# Substitutions in an antibody Fv against a Burkholderiales transcriptional regulator

Target, a transcriptional regulator from Burkholderiales, possibly a single domain: MKVGIATVEKYKARTMAIARGEYVPSADEPKAWFRSLETLAQVLSAKNRALLALIAETNPASLNELVEKAGRAKSNLSRTLRTMESYGLVHFEEGHRREIAPRVTYSGVELEMTFQ

Starting Fv, heavy and light variable domains: VH: DVQLQESGPSLVKPSQTLSLTCSVTGDSFDFESWSWIRKFPGNRLEYMGYVNIAGRAYYNPSLKSRISITRDTSKNQYYLDLNSVTTEDTATYYCANNELDYWGQGTLVTVSA VL: DIVLTQSPATLSVTPGNSVSLSCRASQSDGDESHWYQQKSHESPRLLIKYASELHSGIPSRFRGRGRGTRFRLSINSVETEDFGMYFCQQTYLINYTFGGGTKLEIK

Modelled complex:
Amino acid sequence: MKVGIATVEKYKARTMAIARGEYVPSADEPKAWFRSLETLAQVLSAKNRALLALIAETNPASLNELVEKAGRAKSNLSRTLRTMESYGLVHFEEGHRREIAPRVTYSGVELEMTFQ
Amino acid sequence: DVQLQESGPSLVKPSQTLSLTCSVTGDSFDFESWSWIRKFPGNRLEYMGYVNIAGRAYYNPSLKSRISITRDTSKNQYYLDLNSVTTEDTATYYCANNELDYWGQGTLVTVSA
Amino acid sequence: DIVLTQSPATLSVTPGNSVSLSCRASQSDGDESHWYQQKSHESPRLLIKYASELHSGIPSRFRGRGRGTRFRLSINSVETEDFGMYFCQQTYLINYTFGGGTKLEIK
Repeated sequence: MKVGIATVEKYKARTMAIARGEYVPSADEPKAWFRSLETLAQVLSAKNRALLALIAETNPASLNELVEKAGRAKSNLSRTLRTMESYGLVHFEEGHRREIAPRVTYSGVELEMTFQ
Repeated sequence: DVQLQESGPSLVKPSQTLSLTCSVTGDSFDFESWSWIRKFPGNRLEYMGYVNIAGRAYYNPSLKSRISITRDTSKNQYYLDLNSVTTEDTATYYCANNELDYWGQGTLVTVSA
Repeated sequence: DIVLTQSPATLSVTPGNSVSLSCRASQSDGDESHWYQQKSHESPRLLIKYASELHSGIPSRFRGRGRGTRFRLSINSVETEDFGMYFCQQTYLINYTFGGGTKLEIK
């Protein structure tokens, strides 16, 4: 999954240019945009990357099963997983008895950033 | 600040498809997933579903066979399609971000013959 | 499958008095409870997130408490602008459930 960094001002300008028909995004552009490198680092912290690896390795059948394996508070995991899902890093599958199982959507993340 | 606005028909006939658009402007950078919620007469709220940045959608199971939520990132627009409507689908429809802290003004859709 | 039961359905109060609104979940599978206000002809407004976190811009007279299956919203010294509908909402991953609401009205 390709991600990018953009300031609020640049992102707003891009959004307005798209709306005006002045800019058409290419298929190769980032799928997700982060406000800052610091925000990206919070979402993809070492702790969260370890969580993604655990999910990929164990394919838990439910949030409760993941809670047991991860040793983290259920509310913290739920909040983290929803954030990751909003960026497309995680998705959820419905299992038996309407249990919700987290899954890793991509094997990795590619950052596109320029210094200009 | 994020601004959301719903648009679409105010009257839909039974058995037709209700189609609404959510247009998002402003600082939407931190809000990559967008939800649809409706309020029935009598003040009951129902969460309908959302679509994420990758175009994956999740739906309220009670609507799963009839609902589609999609996005067009080139227009910064998000769409609700609700098939085979009945008078029970008469409600005020809202779009909101996934955290439900930014809401559109809402649009009343009446389903009537 | 979570059902949120709000009580009372209607609460009449004189401005200046304090009130407490209840929300009960049928299951404790979702730990993320939130509170919303909706006035006539307005969109819902987030007041409290994660049971007790005051949302930005919300007056400190609003307070959330609870865990597990029982949640409460308190309004200390109700002001005339506070009258309207109040909804609790629980989030469990992708499942969002609203309570039936409590109408706060002037006595």

The site centers on a helical stretch of the target, from Lys74 to Tyr87, and the nearby strand residues Phe92 and Ile100. Light CDR3 lies against a hydrophobic patch formed by target Leu63, Phe92 and Ile100, while acidic light-chain residues pair with target Lys74, Arg79 and Arg82. Heavy CDR2 meets target Glu85 to Tyr87, and heavy CDR1 reaches target Val8. Numbering is sequential along each chain.

All structures and binding outcomes here are predictions from modeled complexes, not measurements.

## Candidate 1: light Leu93Tyr

Light Leu93Tyr leaves predicted binding about level. Leucine sits among target Leu63, Ser78, Leu81, Phe92 and Ile100, whereas tyrosine rests against target Arg98 and Glu99. Light Thr91 gains hydrogen bonds to target Arg82, but heavy Asn52 and Tyr58 lose hydrogen bonds of their own. The changes may cancel, and the starting design stays.

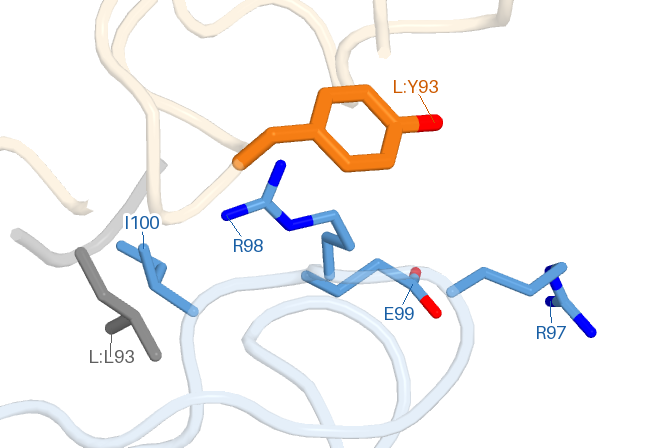
Light Leu93Tyr near target Arg98, Glu99 and Ile100, with the old binder overlaid on the new pose, the old side chain gray, the new one orange and target residues blue. In every panel, a dashed line is a polar contact in that particular model; the text counts only contacts that most of the models share.

## Candidate 2: light Ser28Gly

If light Ser28Gly is made, binding is expected to be comparable. Neither residue keeps a steady contact with the target from this CDR1 position, so the side chain seems to matter little. Serine stays.

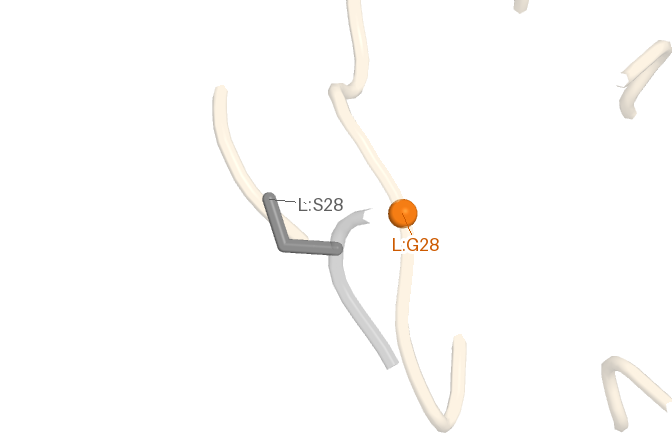
Light Ser28Gly, with no target residue near enough to draw.

## Candidate 3: heavy Ile53Gln

Heavy Ile53Gln modifies CDR2, and predicted affinity rises. Isoleucine only packs against target Tyr87. Glutamine keeps that contact, adds packing on target Ser86 and hydrogen bonds to the backbone of target Trp33, while its own backbone bonds to that of Ser86. A long side chain ending in an amide appears well suited to reaching the target's main chain. This becomes the best design so far.

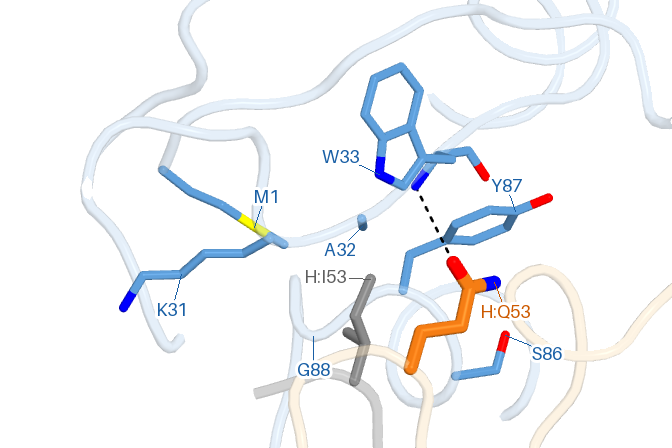
Heavy Ile53Gln among target Ala32, Trp33, Ser86 and Tyr87.

## Candidate 4: light Tyr92Arg

Light Tyr92Arg makes the Fv bind far worse in the prediction. Tyrosine lies against target Leu63 and Ile100, but with arginine the complex cannot be modeled reliably, so the new contacts are unknown. Plausibly, a positive charge is a poor replacement for a ring on this hydrophobic patch, especially with target Lys74 nearby. Tyrosine is retained.

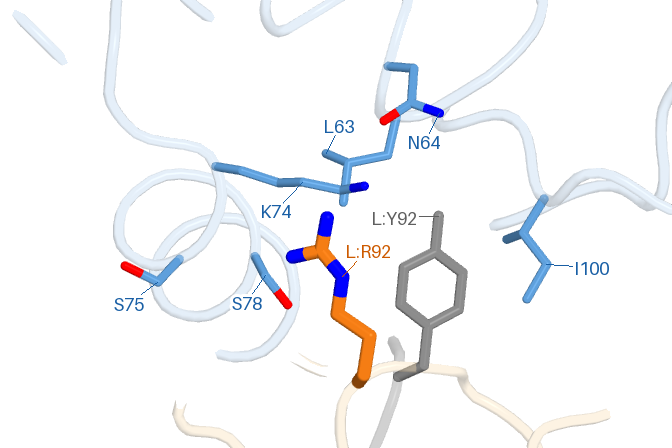
Light Tyr92Arg, superimposed on the earlier design's pose near target Leu63, Lys74 and Ile100.

## Candidate 5: heavy Ala54Asn/light Leu93Val

In the heavy Ala54Asn/light Leu93Val variant, computed binding is much weaker than in the best design so far. Heavy Ala54 only grazes target Lys31 and Gly88, while light Leu93 packs into the hydrophobic patch. No dependable pose emerges for the variant. The shorter valine may underfill the patch, or asparagine may fit badly, but the effects cannot be separated. Both are dropped.

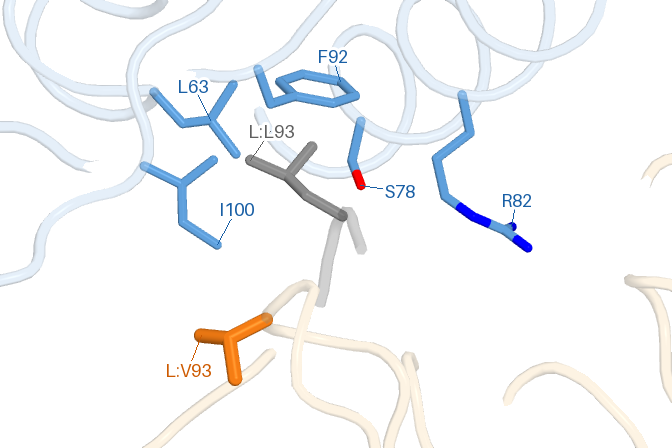
Light Leu93Val, superimposed on the earlier design's pose near target Leu63, Phe92 and Ile100.

## Candidate 6: light Gly30Ser

Swap in light Gly30Ser and the Fv is predicted to bind much as before. Glycine barely reaches target Lys74 and Ser75. Serine packs against Ser75, while heavy Phe31 loses touch with target Val8. The small local gain seems to count for little, and glycine stays.

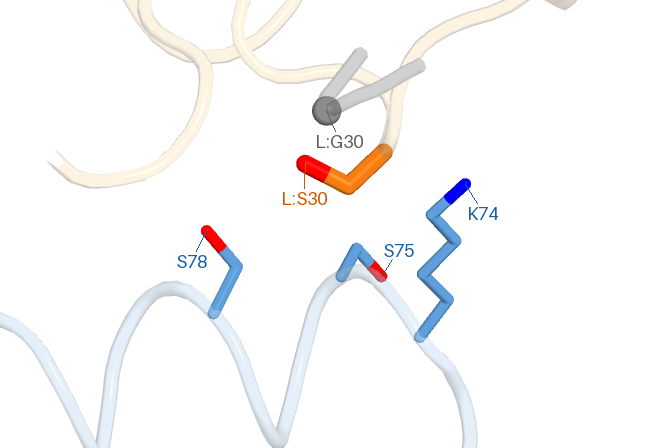
Light Gly30Ser beside target Lys74, Ser75 and Ser78.

## Candidate 7: light Thr91Phe

With light Thr91Phe, predicted binding moves neither up nor down. Both side chains lie against target Arg82. An aromatic ring can pair well with arginine, but any benefit may be offset by lost heavy-chain packing on target Val8 and Ser86. Threonine stays.

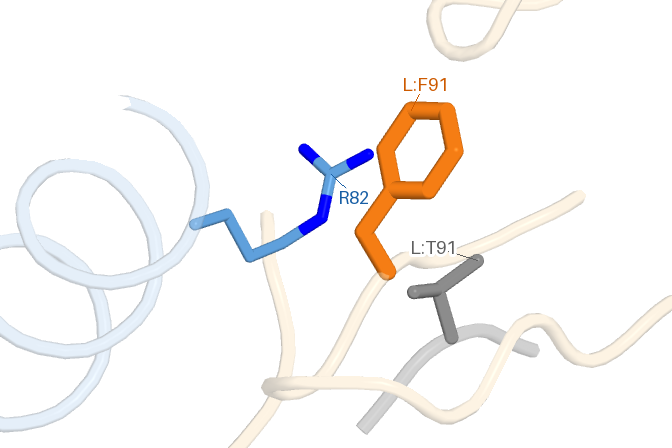
Light Thr91Phe against target Arg82.

## Candidate 8: heavy Asp30Asn

If heavy Asp30Asn is made, modeled binding is similar. Both residues touch and hydrogen bond to target Tyr11, suggesting that this contact needs no negative charge. Heavy Gln53 trades packing on target Ser86 and Tyr87 for Ala32. The substitution is not kept.

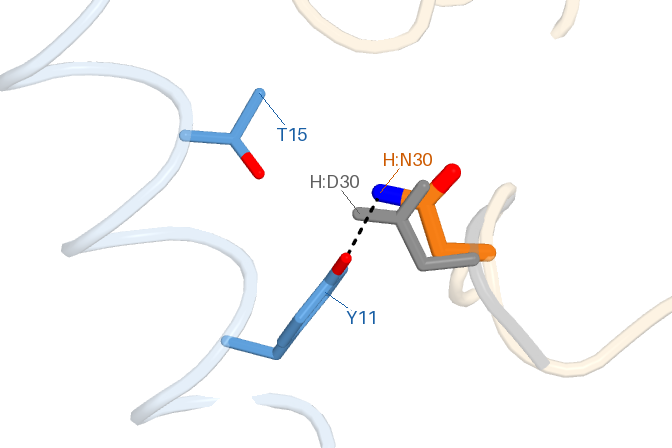
Heavy Asp30Asn near target Tyr11 and Thr15.

## Candidate 9: light Glu32Gln

Light Glu32Gln removes a charge from CDR1, and predicted affinity holds steady. Glutamate hydrogen bonds to target Ser78 and forms a salt bridge with target Arg82, whereas glutamine only brushes this helix. A salt bridge gained between light Glu53 and target Arg79 may compensate. Glutamate remains.

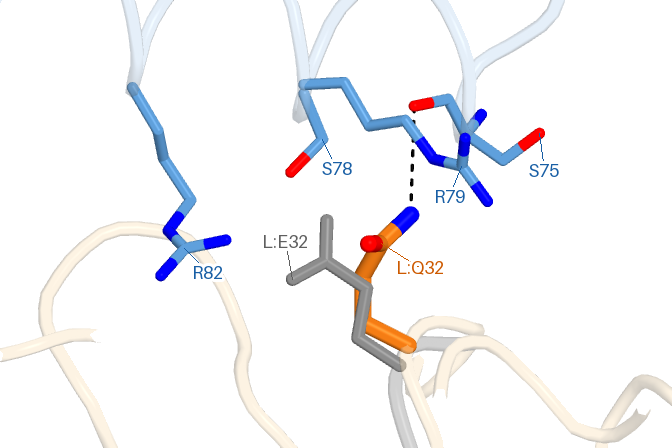
Light Glu32Gln facing target Ser78, Arg79 and Arg82.

## Candidate 10: light Asn95Glu

Light Asn95Glu makes no clear difference to computed binding. Asparagine scarcely meets target Ile100, and the longer glutamate packs against it. A charged side chain probably gains little from this nonpolar neighbor, and it is not adopted.

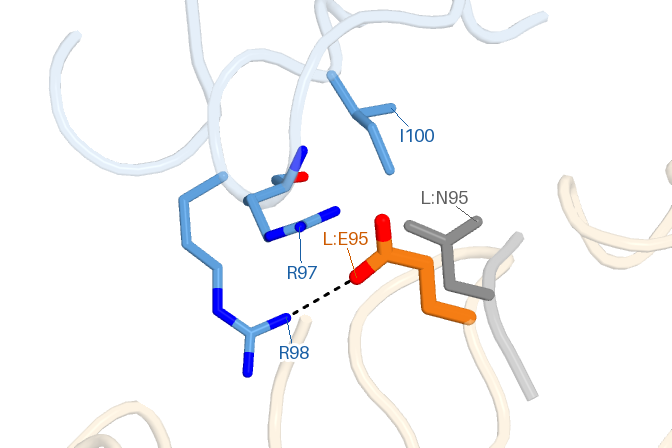
Light Asn95Glu near target Arg97, Arg98 and Ile100.

## Candidate 11: heavy Gln53Leu

In the heavy Gln53Leu variant, predicted binding is weaker than in the best design so far. Leucine still packs on target Ser86 and Tyr87, but the hydrogen bonds to the Trp33 and Ser86 backbones disappear, a loss that a new salt bridge from light Glu53 to target Arg79 does not appear to cover. Isoleucine and leucine both trail glutamine, which points to hydrogen bonding as its advantage. Glutamine stays.

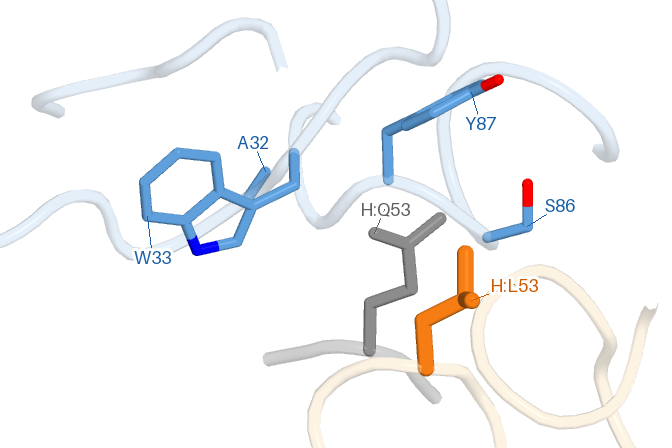
Heavy Gln53Leu among target Trp33, Ser86 and Tyr87.

## Candidate 12: heavy Ser28Arg

Swap in heavy Ser28Arg and expected binding stays about the same. Serine skims target Val8 and Arg35, and arginine skims only Arg35. The position is probably too peripheral for the like charges to matter. Serine is retained.

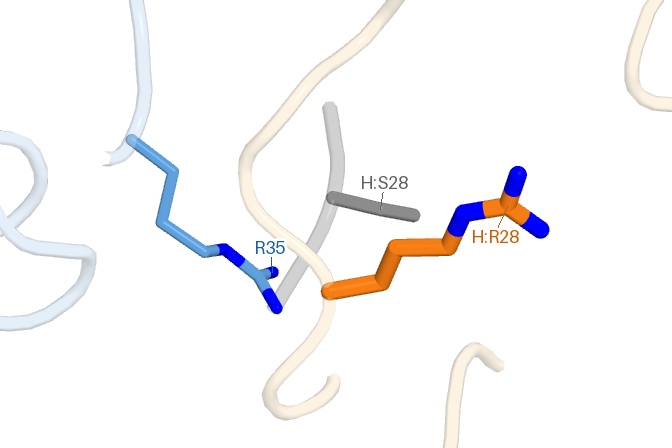
Heavy Ser28Arg near target Arg35, with the old binder overlaid on the new pose.

## Candidate 13: heavy Ala54Val/light Asn95Trp

With heavy Ala54Val/light Asn95Trp, predicted binding moves upward. Both original residues make only glancing contact. Valine now packs against target Lys31, Ala32 and Gly88, and tryptophan against target Glu94 and Ile100. Heavy Phe29 also reaches target Lys12, and heavy Gln53 shifts its packing from target Ser86 to Ala32. Larger hydrophobic side chains plausibly fill gaps, though neither substitution can be credited alone. Both carry forward.

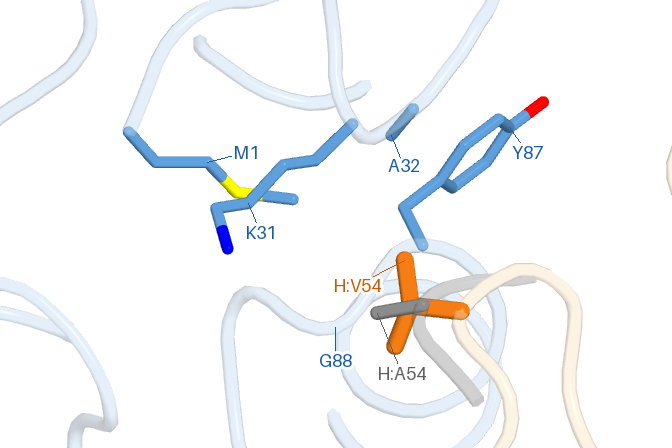
Heavy Ala54Val beside target Lys31, Ala32 and Gly88.

## Candidate 14: heavy Val54His/light Glu53Asp

If heavy Val54His/light Glu53Asp is made, binding is predicted to be poorer. Histidine keeps only target Lys31 among valine's partners, and the shorter aspartate loses glutamate's marginal contact with target Arg79. Heavy Asn52 and Gln53 also lose packing. A loosened heavy CDR2 may outweigh new polar contacts to target Ser78, Arg82 and Ser86, but either substitution could be responsible. Neither is kept.

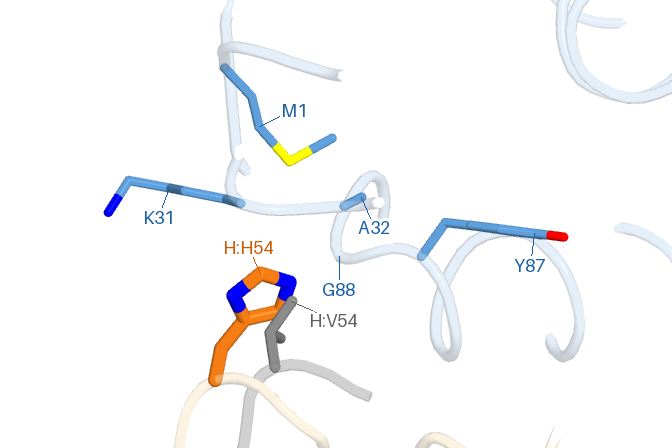
Heavy Val54His beside target Lys31, Ala32 and Gly88.

## Candidate 15: heavy Asp30Ile

Heavy Asp30Ile modifies CDR1, and modeled affinity rises. In the best design so far, aspartate forms a salt bridge with target Arg35. Isoleucine instead packs against target Tyr11 and Trp33. Heavy Phe31 gains target Ala6 and Phe34, and heavy Asn76 hydrogen bonds to Tyr11, although heavy Phe29 leaves target Lys12. Since asparagine changed little earlier, the gain probably reflects hydrophobic packing more than charge removal. Isoleucine is kept.

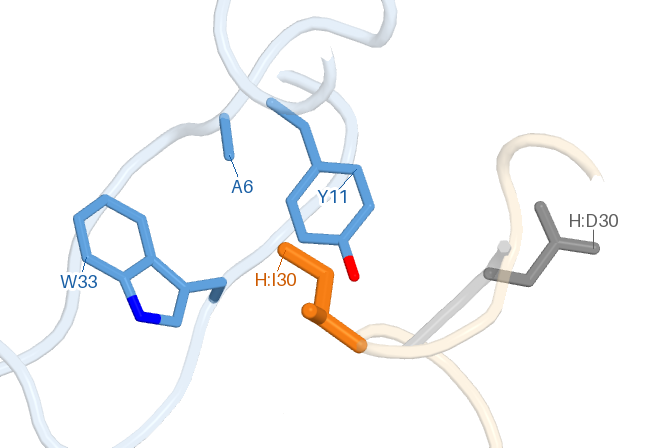
Heavy Asp30Ile near target Ala6, Tyr11 and Trp33, with the old binder overlaid on the new pose.

## The resulting design

The best design overall carries heavy Asp30Ile/Ile53Gln/Ala54Val and light Asn95Trp. It is predicted to bind far better than the starting Fv, with a confidently modeled interface.

Final sequence: VH: DVQLQESGPSLVKPSQTLSLTCSVTGDSFIFESWSWIRKFPGNRLEYMGYVNQVGRAYYNPSLKSRISITRDTSKNQYYLDLNSVTTEDTATYYCANNELDYWGQGTLVTVSA VL: DIVLTQSPATLSVTPGNSVSLSCRASQSDGDESHWYQQKSHESPRLLIKYASELHSGIPSRFRGRGRGTRFRLSINSVETEDFGMYFCQQTYLIWYTFGGGTKLEIK

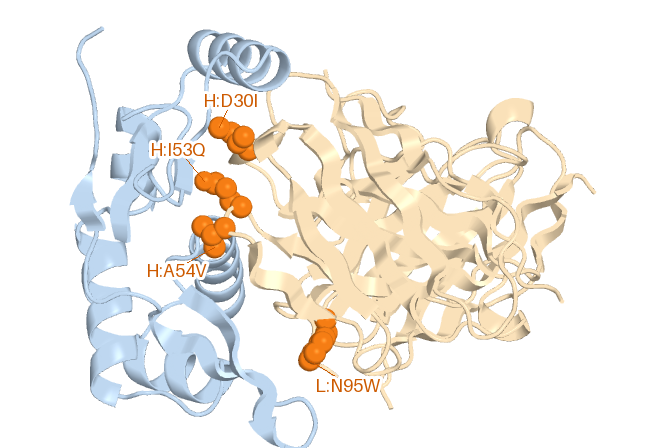
The whole final complex, with the target pale blue, the binder pale orange and side chains that differ from the start as orange spheres.

## What this target wants from a binder

On the heavy chain, the predictions favor a hydrophobic residue at 30 against target Tyr11 and Trp33, with Phe31 packing alongside, and glutamine at 53 to reach the Trp33 backbone. Heavy Tyr50, Asn52 and Tyr58 supply hydrogen bonds to target Glu85 and Phe92, though they were never varied. Valine at heavy 54 and tryptophan at light 95 are favored as a pair.

On the light chain, Tyr92, Leu93 and Ile94 provide nonpolar cover for target Leu63, Phe92 and Ile100. Light Glu32 and Tyr96 offer polar partners to target Arg82, although the charge at 32 appears dispensable.

The predictions argue against arginine at light 92 and against isoleucine or leucine at heavy 53. They also disfavor heavy Asn54 with light Val93, and heavy His54 with light Asp53. The changes tried at heavy 28 and light 28, 30 and 91 bring no predicted gain.